# Mutating a nanobody against a DUF7683 protein

The target is a DUF7683 domain-containing protein from Chitinophagaceae, possibly just one domain of it.

Target sequence: MGSKNLLDKLERVERTINIYRLSDDELIDEVNIDSISFESLTKIVPPPAEDPLLYDGYRLNAEQLKELNSQVDNKIDLRFDLFYYILVCGGVYNW

Starting nanobody, numbered sequentially rather than by an antibody scheme: QVQLVESGGGLVQAGGSLRLSCAASGFTLSKHPVWWYRQAPGKEREWVAAISHDGSRTWYADSVKGRFTISRDNAKNTVYLQMNSLKPEDTAVYYCNVKVPLRGGATEDYWGQGTQVTVSA

Predicted starting complex, target first:
Amino acid sequence: MGSKNLLDKLERVERTINIYRLSDDELIDEVNIDSISFESLTKIVPPPAEDPLLYDGYRLNAEQLKELNSQVDNKIDLRFDLFYYILVCGGVYNW
Amino acid sequence: QVQLVESGGGLVQAGGSLRLSCAASGFTLSKHPVWWYRQAPGKEREWVAAISHDGSRTWYADSVKGRFTISRDNAKNTVYLQMNSLKPEDTAVYYCNVKVPLRGGATEDYWGQGTQVTVSA
């Protein structure tokens, strides 16, 4: 008996920086940052006590983004006058 | 159908120990971190402990550090909460929880039915 439940289909989590336009909150891009280890990520974005695995979304400040950018190959163009950036945990599913 | 079923609760004297289990069915638990929460009567549900999918990392609320140990046996599709040096303040219904990331940073929570722990003075 197969399940169509997302819980049954999850293979792993992935982490991205999601880029939103300030003017209308439109999602413009998702940049995968799984090349950064979780240990390094938590030093840049310290988890609150109740979310030790950073499953929630976290709006990133300039210092955090600069540090993340220094550790990825696919550099993000930082335009805080136009965009805001959120660290996001997403699922990779095996349909 | 997916299920989380907690067991191992009971009545215990202060200073005693209990081992709770969270058994998963209908999905592979080894892909998922697991959280334990508890809820005392008239209080909000509070986070207690968490364990990474492979068991390599664990986290604890300050109120239980040094007394509680979370572990997992992925071959048995089960997570455990070893509760030592129990206090009356630990009296609560204990829930295991699995979270599934959704698009855009939201999560969907899956909860078991809970198991009652009562610690007498």

All structures and outcomes here are computational predictions, and none has been tested by experiment.

## 1. Val100Ala

The binder's Val100, in CDR3, rests against Leu6, Leu7 and Tyr93 of the target. Is Val100Ala predicted to be deleterious to binding?

No, it is predicted to be advantageous, and this mutant becomes the parent sequence. Ala100 keeps only the contact with Leu6, and the binder's Pro101 loses the target's Val13. However, the binder's Glu108 now reaches Leu6, and its Gly26 backbone hydrogen-bonds to the target's Asn5. Removing the branched side chain may let the loops settle more comfortably.

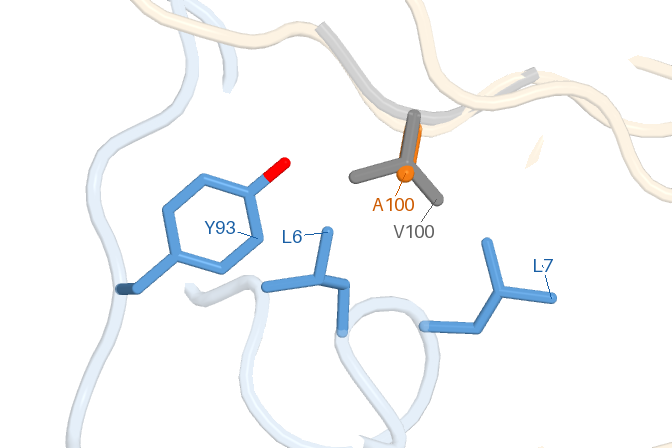
Val100Ala, with the old side chain in gray, the new one in orange, and the target's Leu6, Leu7 and Tyr93 in blue. Here and below, any dashes link polar atoms that lie close in one sampled model; the text follows the consensus of the predictions, so the two can differ.

## 2. Val98Phe

The binder's Val98, in CDR3, lies against the target's Leu7. Would you expect Val98Phe to help the binder engage the target?

No, it should hinder engagement severely, so the parent sequence stays. Phe98 still meets Leu7, and the binder's Lys31 and Trp35 gain contacts, but its Trp47, Ala100 and Pro101 lose their contacts with the target's Pro52, Leu6 and Cys89, respectively. The ring is probably too bulky and shifts the surrounding interface.

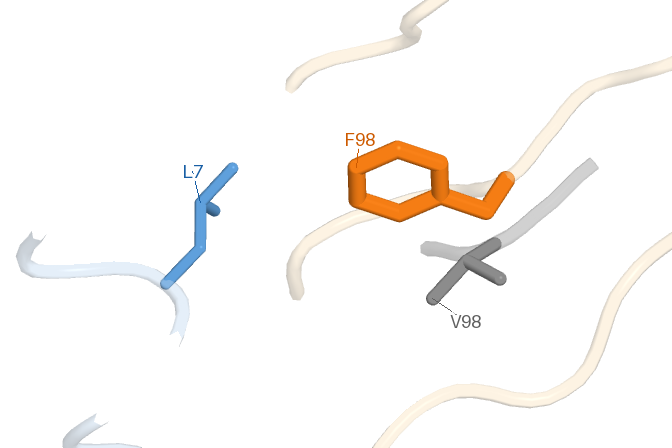
Val98Phe beside the target's Leu7.

## 3. Ala106Asn

The binder's Ala106, in CDR3, makes no lasting contact with the target. What impact does Ala106Asn have on predicted binding strength?

Predicted strength is essentially unaffected, and the mutation is not kept. Asn106 makes no lasting contact either, so its amide presumably finds nothing on the target to pair with or disturb.

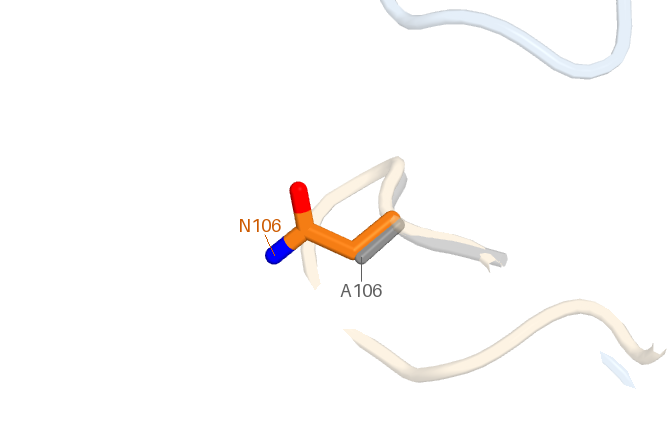
Ala106Asn, with no target residue near enough to draw.

## 4. Trp59Asp

The binder's Trp59, in CDR2, covers the target's Pro52 and Leu53. Would you expect Trp59Asp to loosen the binder's hold?

Yes, the modelled hold loosens, and Trp59 is retained. Asp59 touches Pro52 but no longer Leu53. A small, charged side chain is likely a poor substitute for a broad ring on this nonpolar patch. A new hydrogen bond from the binder's Lys31 to the backbone of the target's Leu10 does not compensate.

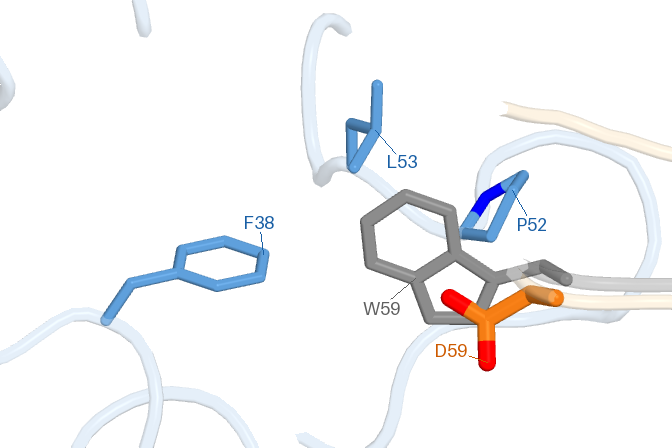
Trp59Asp with the target's Phe38, Pro52 and Leu53.

## 5. Thr28Ile

The binder's Thr28, in CDR1, only grazes the target's Asp8. How is Thr28Ile expected to change binding?

It leaves predicted binding about as it is, and the parent sequence is unchanged. Ile28 also only grazes Asp8, which suggests that this side chain is too peripheral to matter much. The hydrogen bond between the binder's Lys31 and the target's Leu10 appears again, without evident benefit.

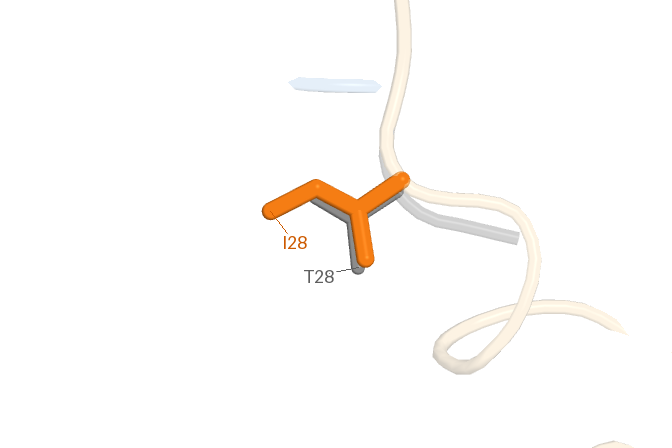
Thr28Ile, with no target residue close enough to be shown.

## 6. Leu102Asn

The binder's Leu102, in CDR3, brushes the target's Leu6, Cys89 and Gly90. Is Leu102Asn predicted to be deleterious?

Yes, the prediction is deleterious, so Leu102 stays. Asn102 lightly touches Cys89, Gly90, Gly91 and Tyr93, but no longer Leu6. Such faint contacts hardly explain the result, though leucine may provide nonpolar cover or support the loop in a way that asparagine cannot.

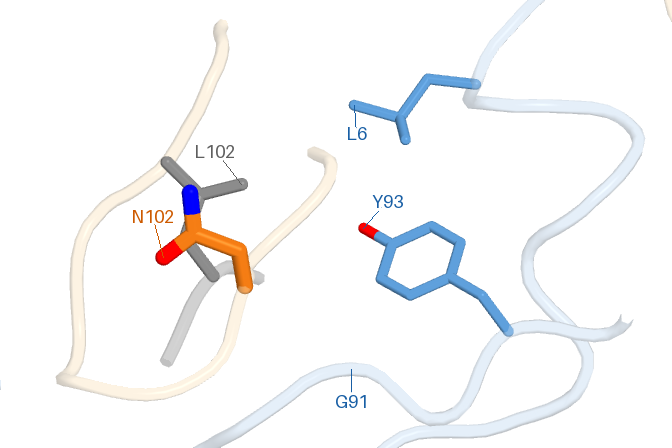
Leu102Asn near the target's Leu6, Gly91 and Tyr93.

## 7. Pro101Met

The binder's Pro101, in CDR3, nestles against the target's Tyr55, Cys89 and Gly90, and its backbone hydrogen-bonds to Tyr93. Would you expect Pro101Met to help engagement?

No, it should hinder engagement greatly, and the mutation is discarded. Met101 keeps all these contacts and adds Gly91. Elsewhere, the binder's Glu108 loses the target's Leu6, while its Lys31 bonds to the target's Leu10. Proline restricts the backbone, so its value may lie in holding CDR3 in shape, which a flexible methionine would do less well.

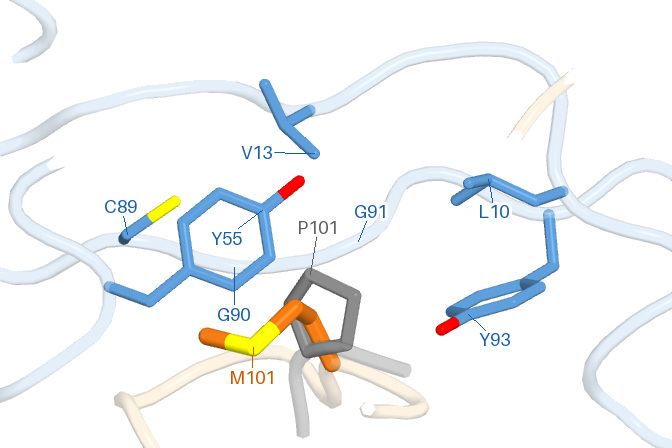
Pro101Met among target residues including Tyr55, Cys89, Gly90, Gly91 and Tyr93.

## 8. Ala100Pro

The binder's Ala100, in CDR3, contacts the target's Leu6. What impact does Ala100Pro have on predicted binding strength?

Predicted strength decreases sharply, and Ala100 is kept. The mutant cannot be placed reliably on the target, so its contacts are unknown. Proline lacks a backbone NH and allows few backbone angles, and placing it directly before the binder's Pro101 may force the loop into an unsuitable shape.

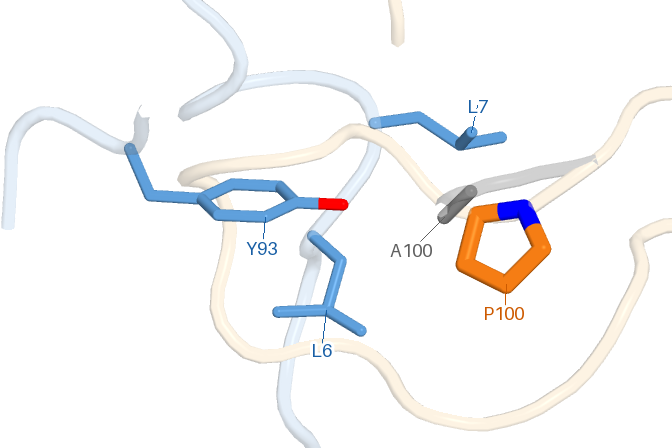
Ala100Pro laid onto the parent's pose, with the target's Leu6, Leu7 and Tyr93.

## 9. Thr107Tyr

The binder's Thr107, in CDR3, sits against the target's Tyr55. Would you expect Thr107Tyr to loosen the hold?

Yes, the modelled hold loosens greatly, and the parent sequence stands. No dependable bound arrangement emerges, so any explanation is tentative. Aromatic rings can stack well, but there may be no room for another beside Tyr55, which the binder's Pro33, Trp35, Lys99 and Pro101 already surround.

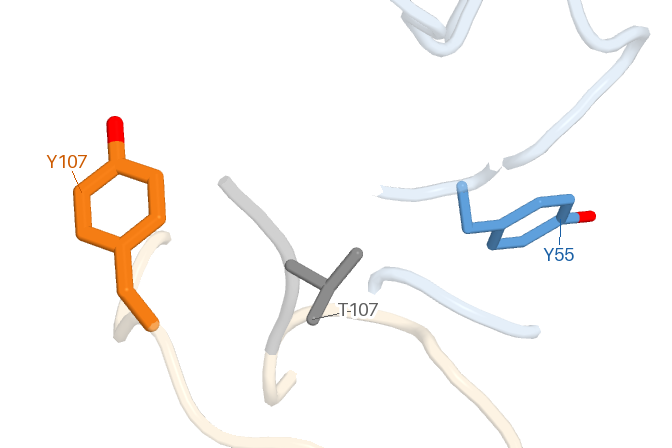
Thr107Tyr overlaid on the parent's pose, next to the target's Tyr55.

## 10. Ser52Asp

The binder's Ser52, in CDR2, has no consistent contact with the target. How is Ser52Asp expected to change binding?

It boosts predicted binding, and the new parent sequence carries both Val100Ala and Ser52Asp. Asp52 just reaches the target's Leu53, and the binder's Lys31 hydrogen-bonds to the target's Leu10 backbone. That bond also appears in mutants that fare no better or worse, so the contacts do not explain the gain. Aspartate might instead stabilize the CDR2 turn.

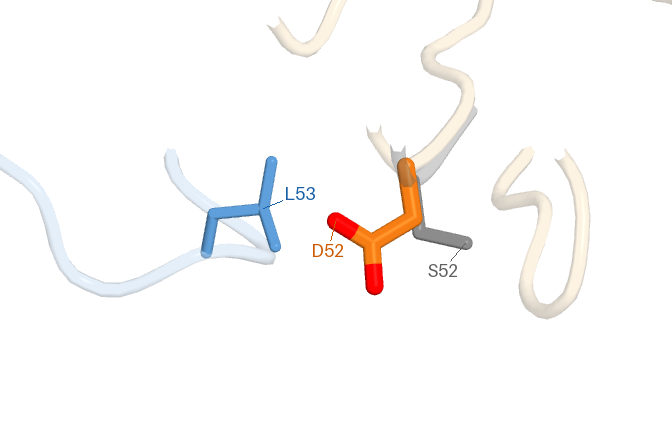
Ser52Asp near the target's Leu53.

## 11. Leu102Asn with Asp52 present

In this parent sequence, the binder's Leu102 still skims the target's Leu6, Cys89 and Gly90. Is Leu102Asn predicted to be deleterious here?

Yes, it is again predicted to be deleterious and is dropped. Asn102 faintly touches Leu6, Gly90 and Gly91. The binder's Lys31 loses its bond to the target's Leu10, and its Arg103 loses a salt bridge with the target's Glu30. The same outcome in both backgrounds suggests that leucine contributes more than its light contacts imply.

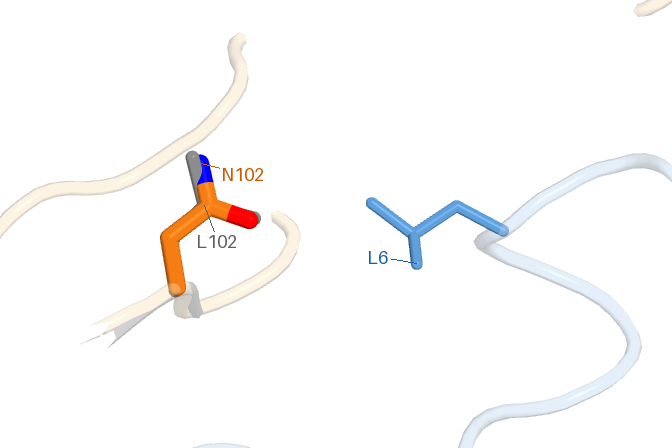
Leu102Asn beside the target's Leu6.

## 12. Leu102Gly

Leu102Gly removes the binder side chain that skims the target's Leu6, Cys89 and Gly90. Would you expect it to help engagement?

No, it should hinder engagement, and Leu102 remains. Gly102 forms a backbone-to-backbone hydrogen bond with the target's Gly91, which the binder's Pro101 now also touches, while the binder's Glu108 loses Leu6. The new bond apparently does not repay the loss of a nonpolar side chain, and glycine may also make the loop too mobile.

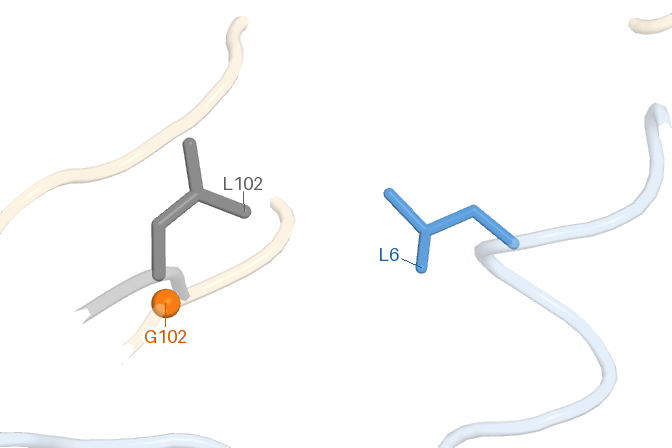
Leu102Gly with the target's Leu6.

## 13. Pro101Phe

The binder's Pro101 fits against the target's Tyr55, Cys89 and Gly90, with a backbone hydrogen bond to Tyr93. What impact does Pro101Phe have on predicted binding strength?

Predicted strength falls steeply, so Pro101 is retained. Phe101 preserves these contacts and extends to Val13 and Gly91. The binder's Phe27 and Ala100 gain contacts, but its Lys31, Arg103 and Glu108 lose those with the target's Leu10, Glu30 and Leu6. As with methionine, touching more of the target seems not to replace proline's compact, rigid ring.

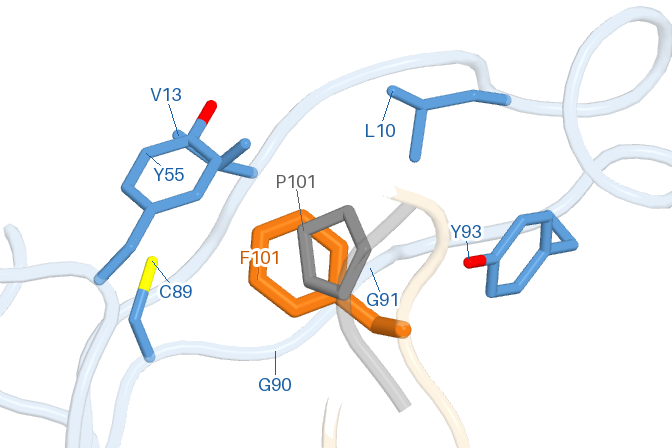
Pro101Phe among target residues including Val13, Tyr55, Cys89, Gly90, Gly91 and Tyr93.

## 14. Asp52Tyr

The binder's Asp52, in CDR2, makes only glancing contact with the target's Leu53. Would you expect Asp52Tyr to loosen the hold?

Yes, the modelled hold loosens, and Asp52 stays. Tyr52 lies more fully against Leu53, and the binder's Leu102 gains a backbone hydrogen bond with the target's Gly91, although its Lys31 loses the bond to the target's Leu10. Since aspartate outperforms both serine and tyrosine, its effect on the loop may matter more than covering Leu53.

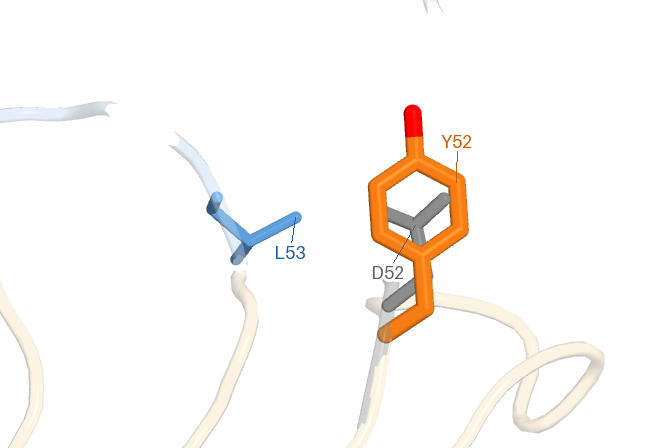
Asp52Tyr beside the target's Leu53.

## 15. Pro33Ala

The binder's Pro33, in CDR1, presses against the target's Leu53 and Tyr55. How is Pro33Ala expected to change binding?

It boosts predicted binding and joins Val100Ala and Ser52Asp in the parent sequence. Ala33 touches Leu53 and Tyr55 only lightly. The binder's Lys31 trades its bond to the target's Leu10 for a salt bridge with Glu11, and the binder's Phe27 and Pro101 gain contacts with the target's Asp8 and Gly91. Backbone hydrogen bonds from the binder's Gly26 and Thr28 to the target's Asn5 and Asp8 disappear. Removing proline's constraint may let CDR1 find a better overall fit.

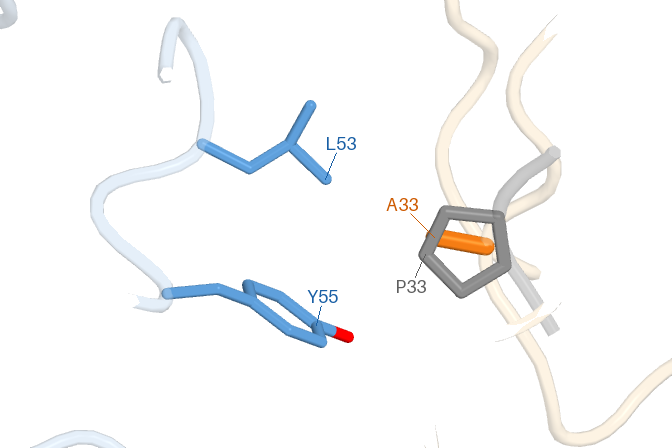
Pro33Ala with the target's Leu53 and Tyr55.

## 16. Thr107Ile

The binder's Thr107 now only brushes the target's Tyr55. Is Thr107Ile predicted to be deleterious?

No, it is predicted to be roughly neutral, and it is not carried forward. Ile107 makes firmer contact with Tyr55. The binder's Gly26 regains its bond to the target's Asn5, while its Glu108 loses the target's Leu6. Isoleucine is branched like threonine and smaller than tyrosine, which may be why it is tolerated, although tyrosine was tried in an earlier parent sequence.

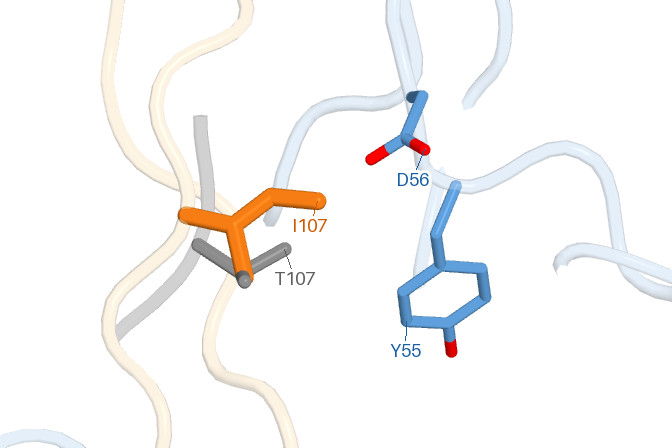
Thr107Ile near the target's Tyr55 and Asp56.

## 17. Arg57Ile

The binder's Arg57, in CDR2, lies against the target's Phe38. Would you expect Arg57Ile to help engagement?

No, it should hinder engagement, and Arg57 is kept. Ile57 makes no lasting contact, and backbone hydrogen bonds regained by the binder's Gly26 and Thr28 do not offset the change. Arginine is long, and its flat, charged tip can pair with an aromatic ring, whereas isoleucine is probably too short to reach Phe38.

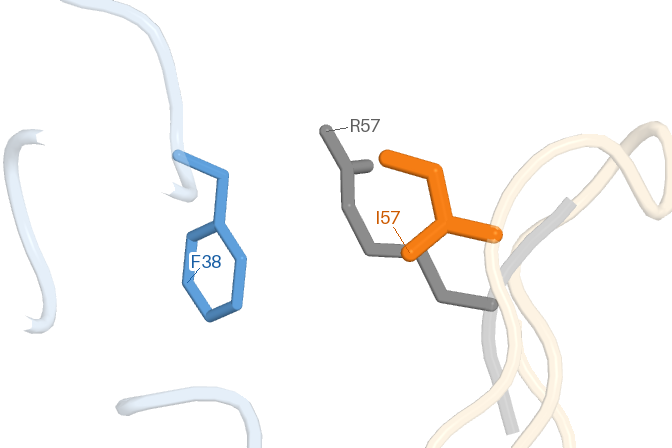
Arg57Ile beside the target's Phe38.

## What the predictions favor

The best design carries Pro33Ala, Ser52Asp and Val100Ala. It is predicted to bind far better than the starting nanobody, and its interface is modelled with confidence.

Its sequence is: QVQLVESGGGLVQAGGSLRLSCAASGFTLSKHAVWWYRQAPGKEREWVAAIDHDGSRTWYADSVKGRFTISRDNAKNTVYLQMNSLKPEDTAVYYCNVKAPLRGGATEDYWGQGTQVTVSA

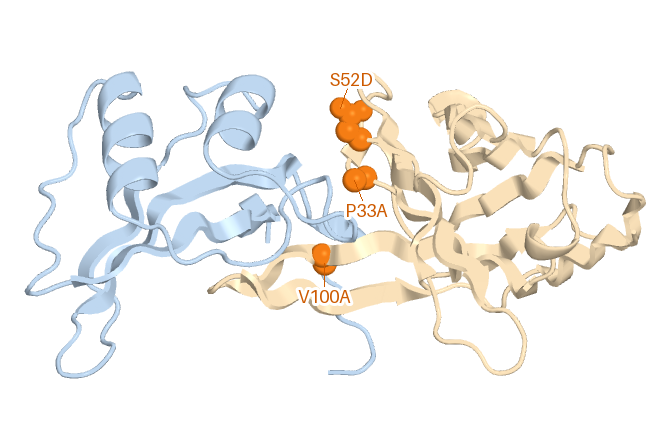
The whole final complex, with the target in pale blue, the binder in pale orange, and the side chains that differ from the start as orange spheres.

The target's Leu6 and Leu7 form one largely nonpolar anchor. The binder's Val2, Phe27, His32, Val98 and Tyr110 surround Leu7, while its Ala100 and Glu108 meet Leu6. The predictions favor compact side chains here: valine over phenylalanine at binder position 98, and alanine over valine or proline at 100. Nearby, the binder's His32 hydrogen-bonds to the Leu7 backbone and its Lys31 pairs with the target's Glu11, though neither was mutated.

At the target's Tyr55 and its Cys89 to Tyr93 strand, the predictions favor a rigid proline at binder position 101, followed by leucine rather than asparagine or glycine. Binder position 107 accepts threonine or isoleucine, but tyrosine is best avoided.

Across the target's Phe38, Pro52 and Leu53, the predictions favor the binder's broad Trp59 and long Arg57, with aspartate at binder position 52 and a small alanine at 33. The peripheral binder positions 28 and 106 make little difference in the mutants tried.

Overall, the predictions argue against adding bulk in CDR3, shortening the CDR2 side chains that cover the target, or treating an extra contact as evidence of a better fit.